# A minibinder against a Micromonosporaceae acyl carrier protein

The binder covers a mostly helical surface of an acyl carrier protein from Micromonosporaceae, where leucines, an alanine and a tryptophan lie among acidic side chains and a few arginines. The 94-residue minibinder meets it with helices 1 and 2 and the loop between them. All structures and binding effects here are computed, not measured.

Target sequence: MSTDELLALIAAGIADVTGRPAPALTVDADLAALGLDSLQALELVAWAEERLRVRVPDEELATIRSIGDLSGVLAARLPAGTP

Starting binder: PLSPEDRRLAERILRRMERIIEKAERFIRESGFMSDPIVRYLFLRMVRVLRRSRRLFRSAGELSLEDFFDIMFAYIDVAELYYFLKRYIEEQLQ

Predicted structure:
Amino acid sequence: MSTDELLALIAAGIADVTGRPAPALTVDADLAALGLDSLQALELVAWAEERLRVRVPDEELATIRSIGDLSGVLAARLPAGTP
Amino acid sequence: PLSPEDRRLAERILRRMERIIEKAERFIRESGFMSDPIVRYLFLRMVRVLRRSRRLFRSAGELSLEDFFDIMFAYIDVAELYYFLKRYIEEQLQ
């Protein structure tokens, strides 16, 4: 899965969690700036875990503030051969 | 394979789990505990249980007996997590 594909997936998750279309994402964008509060960020993590069939370790949850943080944690859990 | 009646029961249980999580979200927001690490942990566990249960319900043309009971036990888990979350917050507010 390419970085662009992962960002598109995360945008779909944001739309699901917030009920609003997400803008085109950049890795620098903070989740809070995109309108997600602390609980919605957790819902997004759970949404992504289920779609990708991965689990983010609980100790890494506090490090997730930006799209780049989330994509990095998810990518580290994906099978070899995906970015 | 389960009867259509059992499948409808599983669907109702999923809806009840959703409502419990909605109540938890409102309670967390109203109490001001959205950043508390224990509250965040309990809430995430509830959401993870729900999303797994939804996947089991949707994943095949037929809901297996094992999947049915997994959903039933998931409801118990969500209800217990909500109870602990409420008690934890109430104790912090004392």
């Amino acid at each position: 899965m390419s970085t662009d594909e992962l960002l598109a997936l995360i945008a779909a998750g944001i739309a699901d969690v917030t009920g609003r279309p997400a803008p085109a994402l950049t890795v620098d964008a903070d989740l809070a700036a995109l309108g997600l509060d602390s609980l919605q960020a957790l819902e997004l993590v759970a949404w992504a875990e289920e779609r990708l069939r991965v689990r983010v370790p609980d100790e890494e949850l506090a490090t997730i503030r930006s799209i780049g943080d989330l994509s990095g944690v998810l990518a580290a859990r994906l099978p070899a051969g995906t970015p | 394979p389960l009867s259509p009646e059992d499948r409808r029961l599983a669907e109702r249980i999923l809806r009840r789990m959703e409502r419990i999580i909605e109540k938890a979200e409102r309670f967390i927001r109203e109490s001001g505990f959205m950043s508390d690490p224990i509250v965040r942990y309990l809430f995430l566990r509830m959401v993870r249980v729900l999303r797994r249960s939804r996947r089991l319900f949707r994943s095949a043309g037929e809901l297996s007996l094992e999947d049915f009971f997994d959903i039933m036990f998931a409801y118990i888990d969500v209800a217990e997590l909500y109870y602990f979350l409420k008690r934890y917050i109430e104790e912090q507010l004392q």

Each variant is built on and compared with the reference, the best design so far. Replacements are always in the binder.

1. Isoleucine 28 to methionine in helix 1 accompanies arginine 51 to histidine in helix 2. Ile28 rests on target Leu39, while binder Arg51 pairs with target Asp16 and lies across Ala46, Trp47 and Glu50. The variant is computed to be strongly unfavorable. It has no reliable bound arrangement, so contacts cannot show which replacement is responsible.

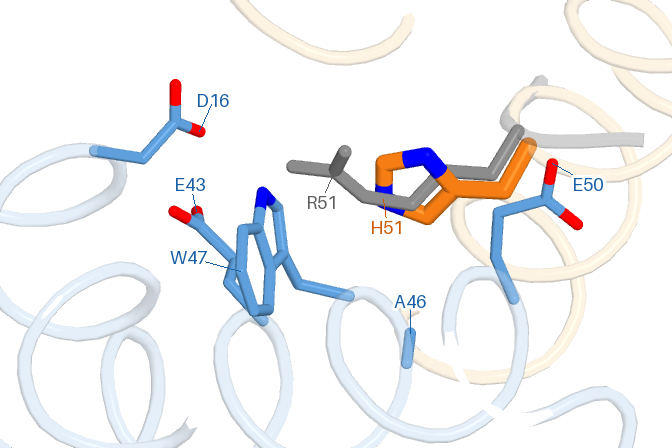
Arginine 51 to histidine near target Asp16, Trp47 and Glu50, with the old side chain gray, the new one orange and target residues blue. Dashes in these pictures mark polar contacts in a single prediction; the text counts only contacts that most of the models share.

2. Glutamate 25 to arginine comes with arginine 48 to phenylalanine. Glu25, in helix 1, sits near the like-charged target Glu43. Arg48, in helix 2, forms salt bridges with target Glu49 and Asp58, hydrogen-bonds to the Val56 backbone and leans on target Arg55. The modelled interface deteriorates sharply. Arg25 pairs with target Glu43, but Phe48 merely lies against target Glu49 and Glu50. Losing the polar network probably outweighs the new salt bridge.

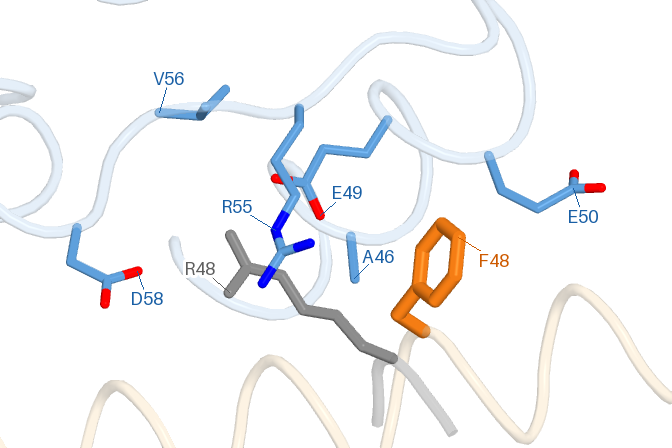
Arginine 48 to phenylalanine among target Glu49, Glu50, Val56 and Asp58.

3. Isoleucine 28 to threonine and arginine 51 to histidine alter the contact with target Leu39 and the reach across target Trp47 to Asp16. This variant comes out behind in the prediction. Both new residues keep their packing partners, but the shorter, largely neutral histidine loses the Asp16 salt bridge. Only position 28 differs from variant 1, so the milder setback suggests that a compact, branched side chain fits there better than methionine.

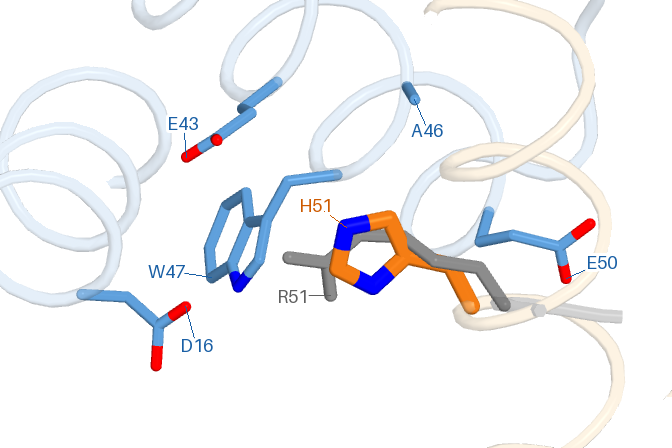
Arginine 51 to histidine beside target Asp16, Ala46, Trp47 and Glu50.

4. Methionine 34 to aspartate in the loop joins arginine 40 to leucine in helix 2. Met34 touches target Asp37 and Leu39, Arg40 touches target Leu42, and both hydrogen-bond to target Ser38. The pair is predicted to be tolerated, without gain, and is not kept. Asp34 only grazes Ser38 while Leu40 stays on Leu42, suggesting that those hydrogen bonds contribute little.

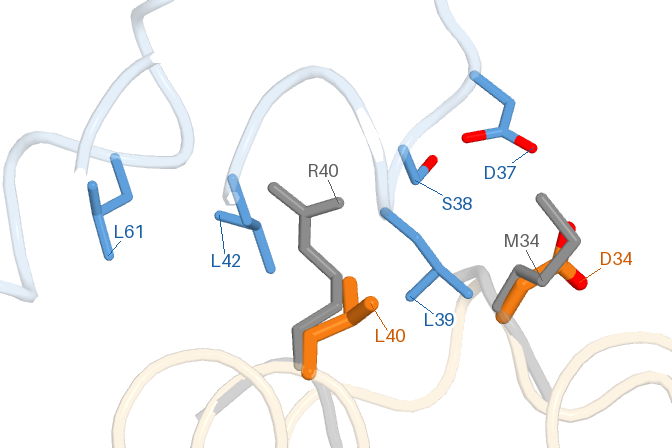
Arginine 40 to leucine and methionine 34 to aspartate near target Ser38, Leu39 and Leu42.

5. The replacements are methionine 34 to tyrosine, valine 47 to leucine and arginine 48 to glutamine. Met34 covers target Asp37 and Leu39, Val47 meets target Glu43 and Ala46, and Arg48 bridges target Glu49 and Asp58. The combination is predicted to diminish binding greatly. No dependable complex emerges. Neutral glutamine cannot form salt bridges, a plausible cause, though added bulk at 34 or 47 may contribute.

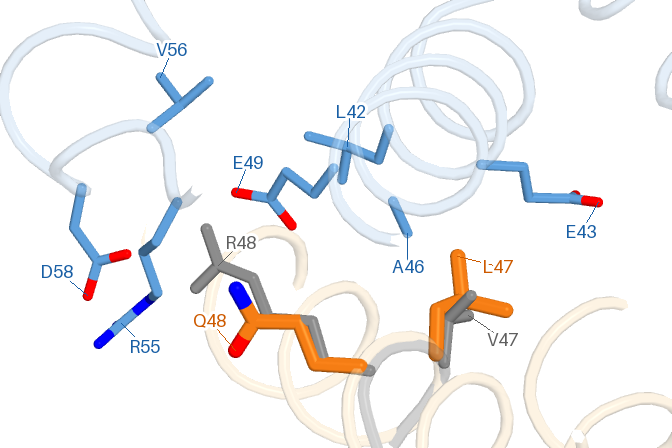
Arginine 48 to glutamine and valine 47 to leucine, overlaid on the reference pose, near target Ala46, Glu49 and Asp58.

6. Isoleucine 28 to leucine, arginine 40 to leucine and arginine 48 to methionine change residues touching target Leu39, Leu42 and the Glu49/Asp58 pair, respectively. The set is predicted to be severely damaging, and the binder's placement becomes uncertain. Since Leu40 is tolerated in variant 4, suspicion falls on the lost charge at 48 or the altered branching at 28.

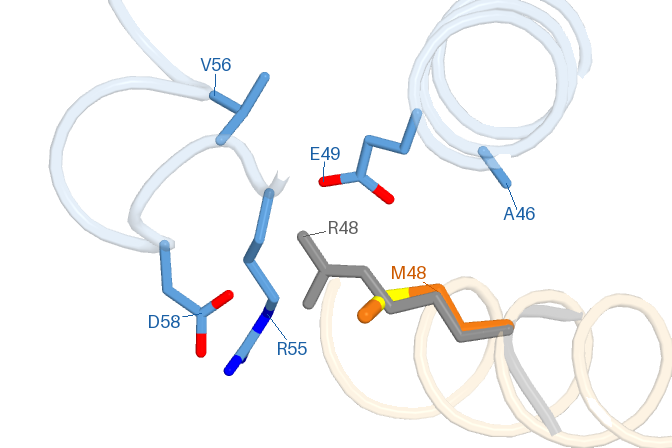
Arginine 48 to methionine, overlaid on the reference pose, near target Glu49, Val56 and Asp58.

7. Leucine 44 to arginine and arginine 55 to lysine both lie in helix 2. Leu44 nestles against target Leu42 and Leu61, while binder Arg55 pairs with target Glu50 and lies along target Arg53. The variant comes out far behind in the prediction, with no trustworthy binding geometry. Placing a charge among leucines is probably costly, although the lysine's effect cannot be separated.

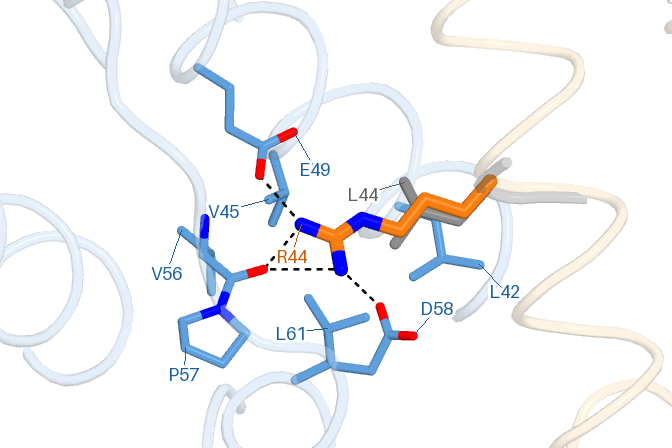
Leucine 44 to arginine near target Leu42, Val45 and Leu61.

8. Glutamate 25 to arginine returns with arginine 29 to lysine and tyrosine 41 to histidine. Glu25 faces target Glu43, Arg29 in helix 1 pairs with target Asp37 and touches Leu39, and Tyr41 in helix 2 rests on target Asp58. The modelled interface improves, and this becomes the reference. Arg25 pairs with Glu43 and reaches Leu39, Lys29 keeps the Asp37 salt bridge, and His41 hydrogen-bonds to Asp58. Turning repulsion into attraction at 25 plausibly helps, but the credit belongs to the set.

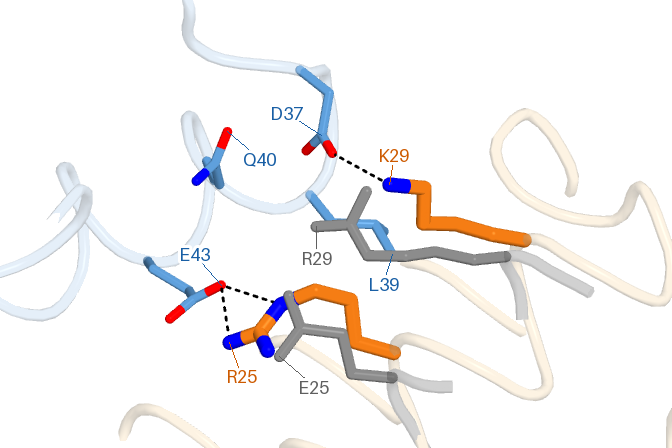
Arginine 29 to lysine and glutamate 25 to arginine beside target Asp37, Leu39 and Glu43.

9. Arginine 51 to glutamine accompanies arginine 54 to isoleucine in helix 2. Binder Arg51 spans target Ala46, Trp47 and Glu50 and pairs with Asp16, whereas Arg54 has no lasting target contact. The pair is predicted to boost binding, and both replacements enter the reference. Gln51 keeps the packing and trades the salt bridge for a hydrogen bond to target Arg51, which Ile54 just brushes. Binder His41 loses its hydrogen bond. Less positive charge near target Arg51 may explain the gain.

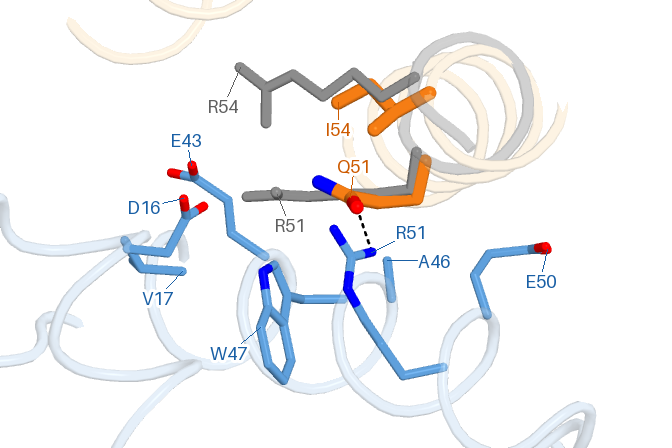
Arginine 51 to glutamine and arginine 54 to isoleucine near target Trp47, Glu50 and Arg51.

10. Arginine 25 to lysine, arginine 48 to methionine and arginine 55 to histidine change the salt-bridge partners of target Glu43, Glu49/Asp58 and Glu50, respectively. The result is computed to be highly unfavorable. Lys25 preserves its bridge, but Met48 scarcely reaches target Ala46 and Glu49, and His55 only rests against Glu50. The lost charge pairs on helix 2 are the likely cause.

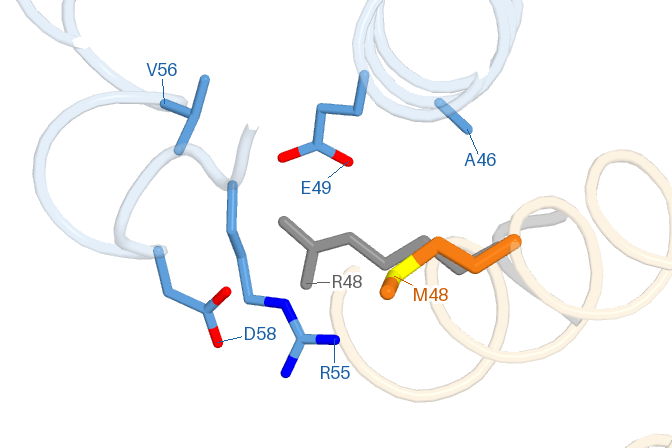
Arginine 48 to methionine near target Ala46, Glu49 and Asp58.

11. Arginine 25 to lysine joins phenylalanine 43 to tyrosine and arginine 48 to tyrosine. Arg25 pairs with target Glu43, Phe43 in helix 2 covers target Leu39, Leu42 and Glu43, and Arg48 bridges target Glu49 and Asp58. The modelled interface deteriorates markedly. Lys25 keeps its salt bridge, and Tyr43 and Tyr48 hydrogen-bond to Glu43 and Glu49, respectively. These hydroxyl bonds apparently cannot make up for the Arg48 network.

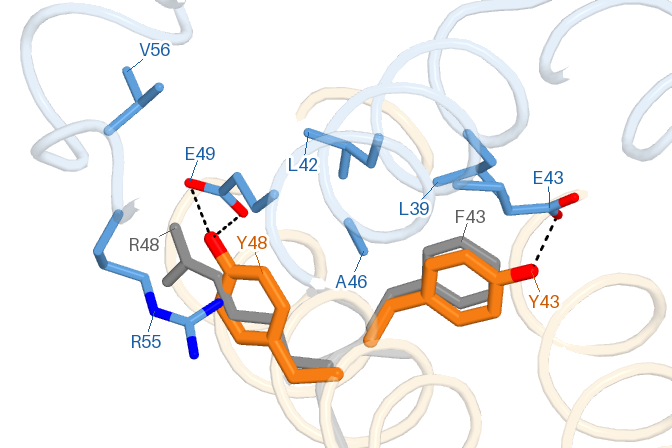
Arginine 48 to tyrosine and phenylalanine 43 to tyrosine beside target Leu39, Glu43 and Glu49.

12. This variant combines lysine 29 to arginine, arginine 40 to glutamate and leucine 44 to phenylalanine. Lys29 pairs with target Asp37, Arg40 hydrogen-bonds to target Ser38, and both Arg40 and Leu44 touch target Leu42. It comes out about level in the prediction, so the reference stands. Arg29 keeps the bridge, Glu40 retains only Leu42, and Phe44 spreads over target Leu42, Val45, Ala46 and Leu61. This nonpolar patch seems to have room for a ring.

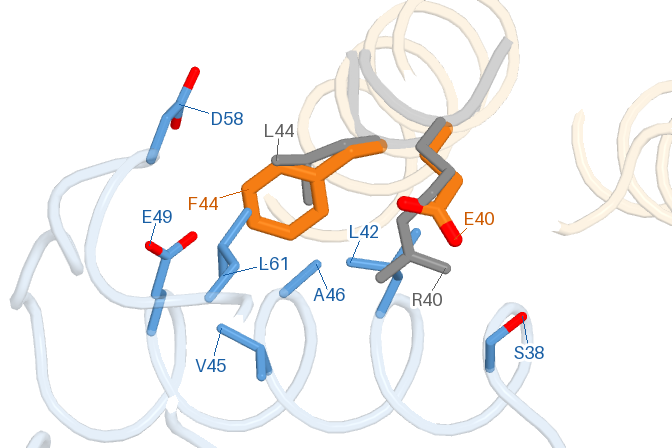
Leucine 44 to phenylalanine and arginine 40 to glutamate near target Ser38, Leu42, Val45 and Leu61.

13. Arginine 25 to lysine comes with glutamine 51 to lysine and arginine 58 to glutamine. Arg25 pairs with target Glu43, Gln51 hydrogen-bonds to target Arg51, and binder Arg58 in helix 2 lies near that same arginine. Predicted binding is essentially unchanged, and nothing is carried forward. Lys25 holds Glu43, Lys51 keeps the packing and pairs with target Asp16, and Gln58 makes no persistent contact. The new salt bridge and relieved repulsion may offset the lost hydrogen bond.

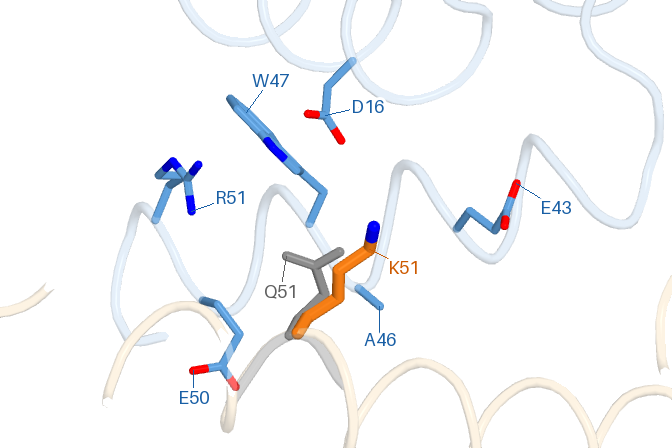
Glutamine 51 to lysine among target Asp16, Trp47, Glu50 and Arg51.

14. Isoleucine 28 to arginine and phenylalanine 43 to arginine accompany glutamine 51 to lysine. Ile28 and Phe43 both lie against target Leu39, and Gln51 against target Ala46, Trp47 and Glu50. These replacements are predicted to be very damaging, leaving no well-defined complex. Lys51 is tolerated in variant 13, so the charges introduced around Leu39 are the likelier cause.

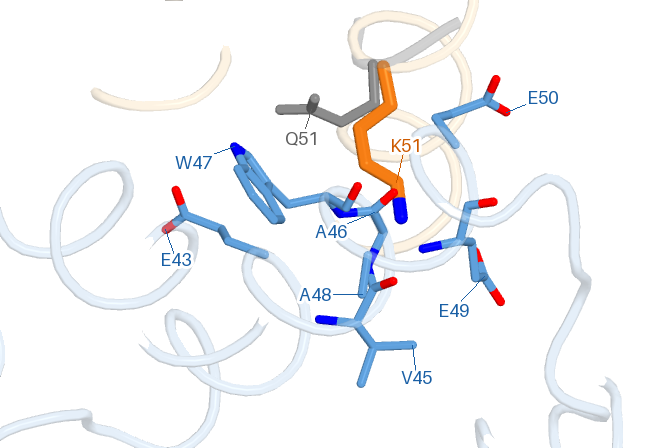
Glutamine 51 to lysine, overlaid on the reference pose, near target Ala46, Trp47 and Glu50.

15. Methionine 34 to aspartate is paired with arginine 45 to glutamate. Met34 touches target Asp37 and Leu39, while Arg45 in helix 2 has no regular target partner. The change is computed to be roughly neutral and is not retained. Asp34 skims target Ser38 and Leu39, and Glu45 stays out of contact, suggesting that neither position contributes much.

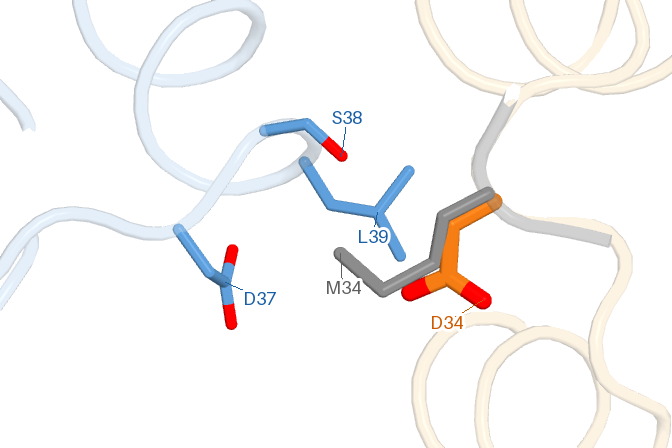
Methionine 34 to aspartate beside target Asp37, Ser38 and Leu39.

16. Phenylalanine 43 to tyrosine, leucine 44 to lysine and arginine 52 to glutamate all fall in helix 2. Phe43 covers target Leu39, Leu42 and Glu43, Leu44 touches Leu42, and Arg52 rests on target Glu50. The set is predicted to diminish binding steeply. Tyr43 hydrogen-bonds to Glu43, and Glu52 brings a like charge to Glu50. Lys44 pairs with target Glu49, while binder Arg48 loses both Glu49 and the target Val56 backbone. Competition for Glu49 and repulsion at Glu50 may both contribute.

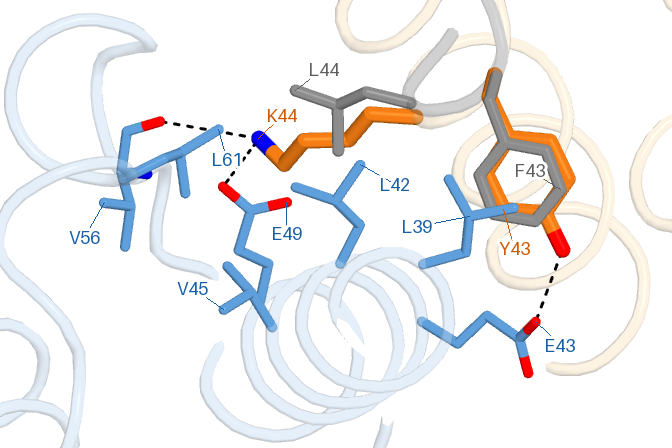
Leucine 44 to lysine and phenylalanine 43 to tyrosine near target Glu43, Val45, Glu49 and Leu61.

The best design is variant 9, which comes out far ahead of the start in the prediction and has a confidently modelled interface. It carries glutamate 25 to arginine, arginine 29 to lysine, tyrosine 41 to histidine, arginine 51 to glutamine and arginine 54 to isoleucine.

Final binder: PLSPEDRRLAERILRRMERIIEKARRFIKESGFMSDPIVRHLFLRMVRVLQRSIRLFRSAGELSLEDFFDIMFAYIDVAELYYFLKRYIEEQLQ

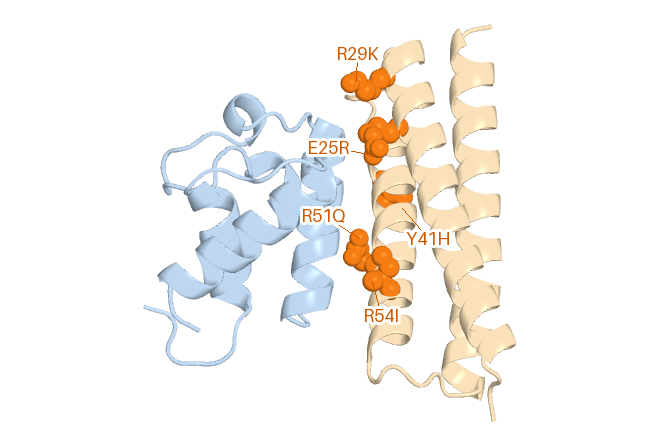
The final complex, with the target pale blue, the binder pale orange and side chains that differ from the start as orange spheres.

Against this target, the predictions favor a nonpolar core bordered by positive charges that face the target's acids. Binder Ile28, Phe43, Leu44 and Val47 cover target Leu39, Leu42 and Ala46, with phenylalanine also accepted at 44. Arginine or lysine suits binder positions 25 and 29, opposite target Glu43 and Asp37, and binder Arg55 pairs with target Glu50. Binder Arg48 appears central, joining target Glu49, Asp58 and the Val56 backbone: every variant replacing it falls far behind, although none replaces it alone. Near target Arg51, the predictions prefer binder Gln51 with Ile54 over two arginines, while binder positions 34, 40 and 45 look permissive. They argue against charged side chains at binder positions 28, 43 and 44, and against acids facing target Glu43 or Glu50.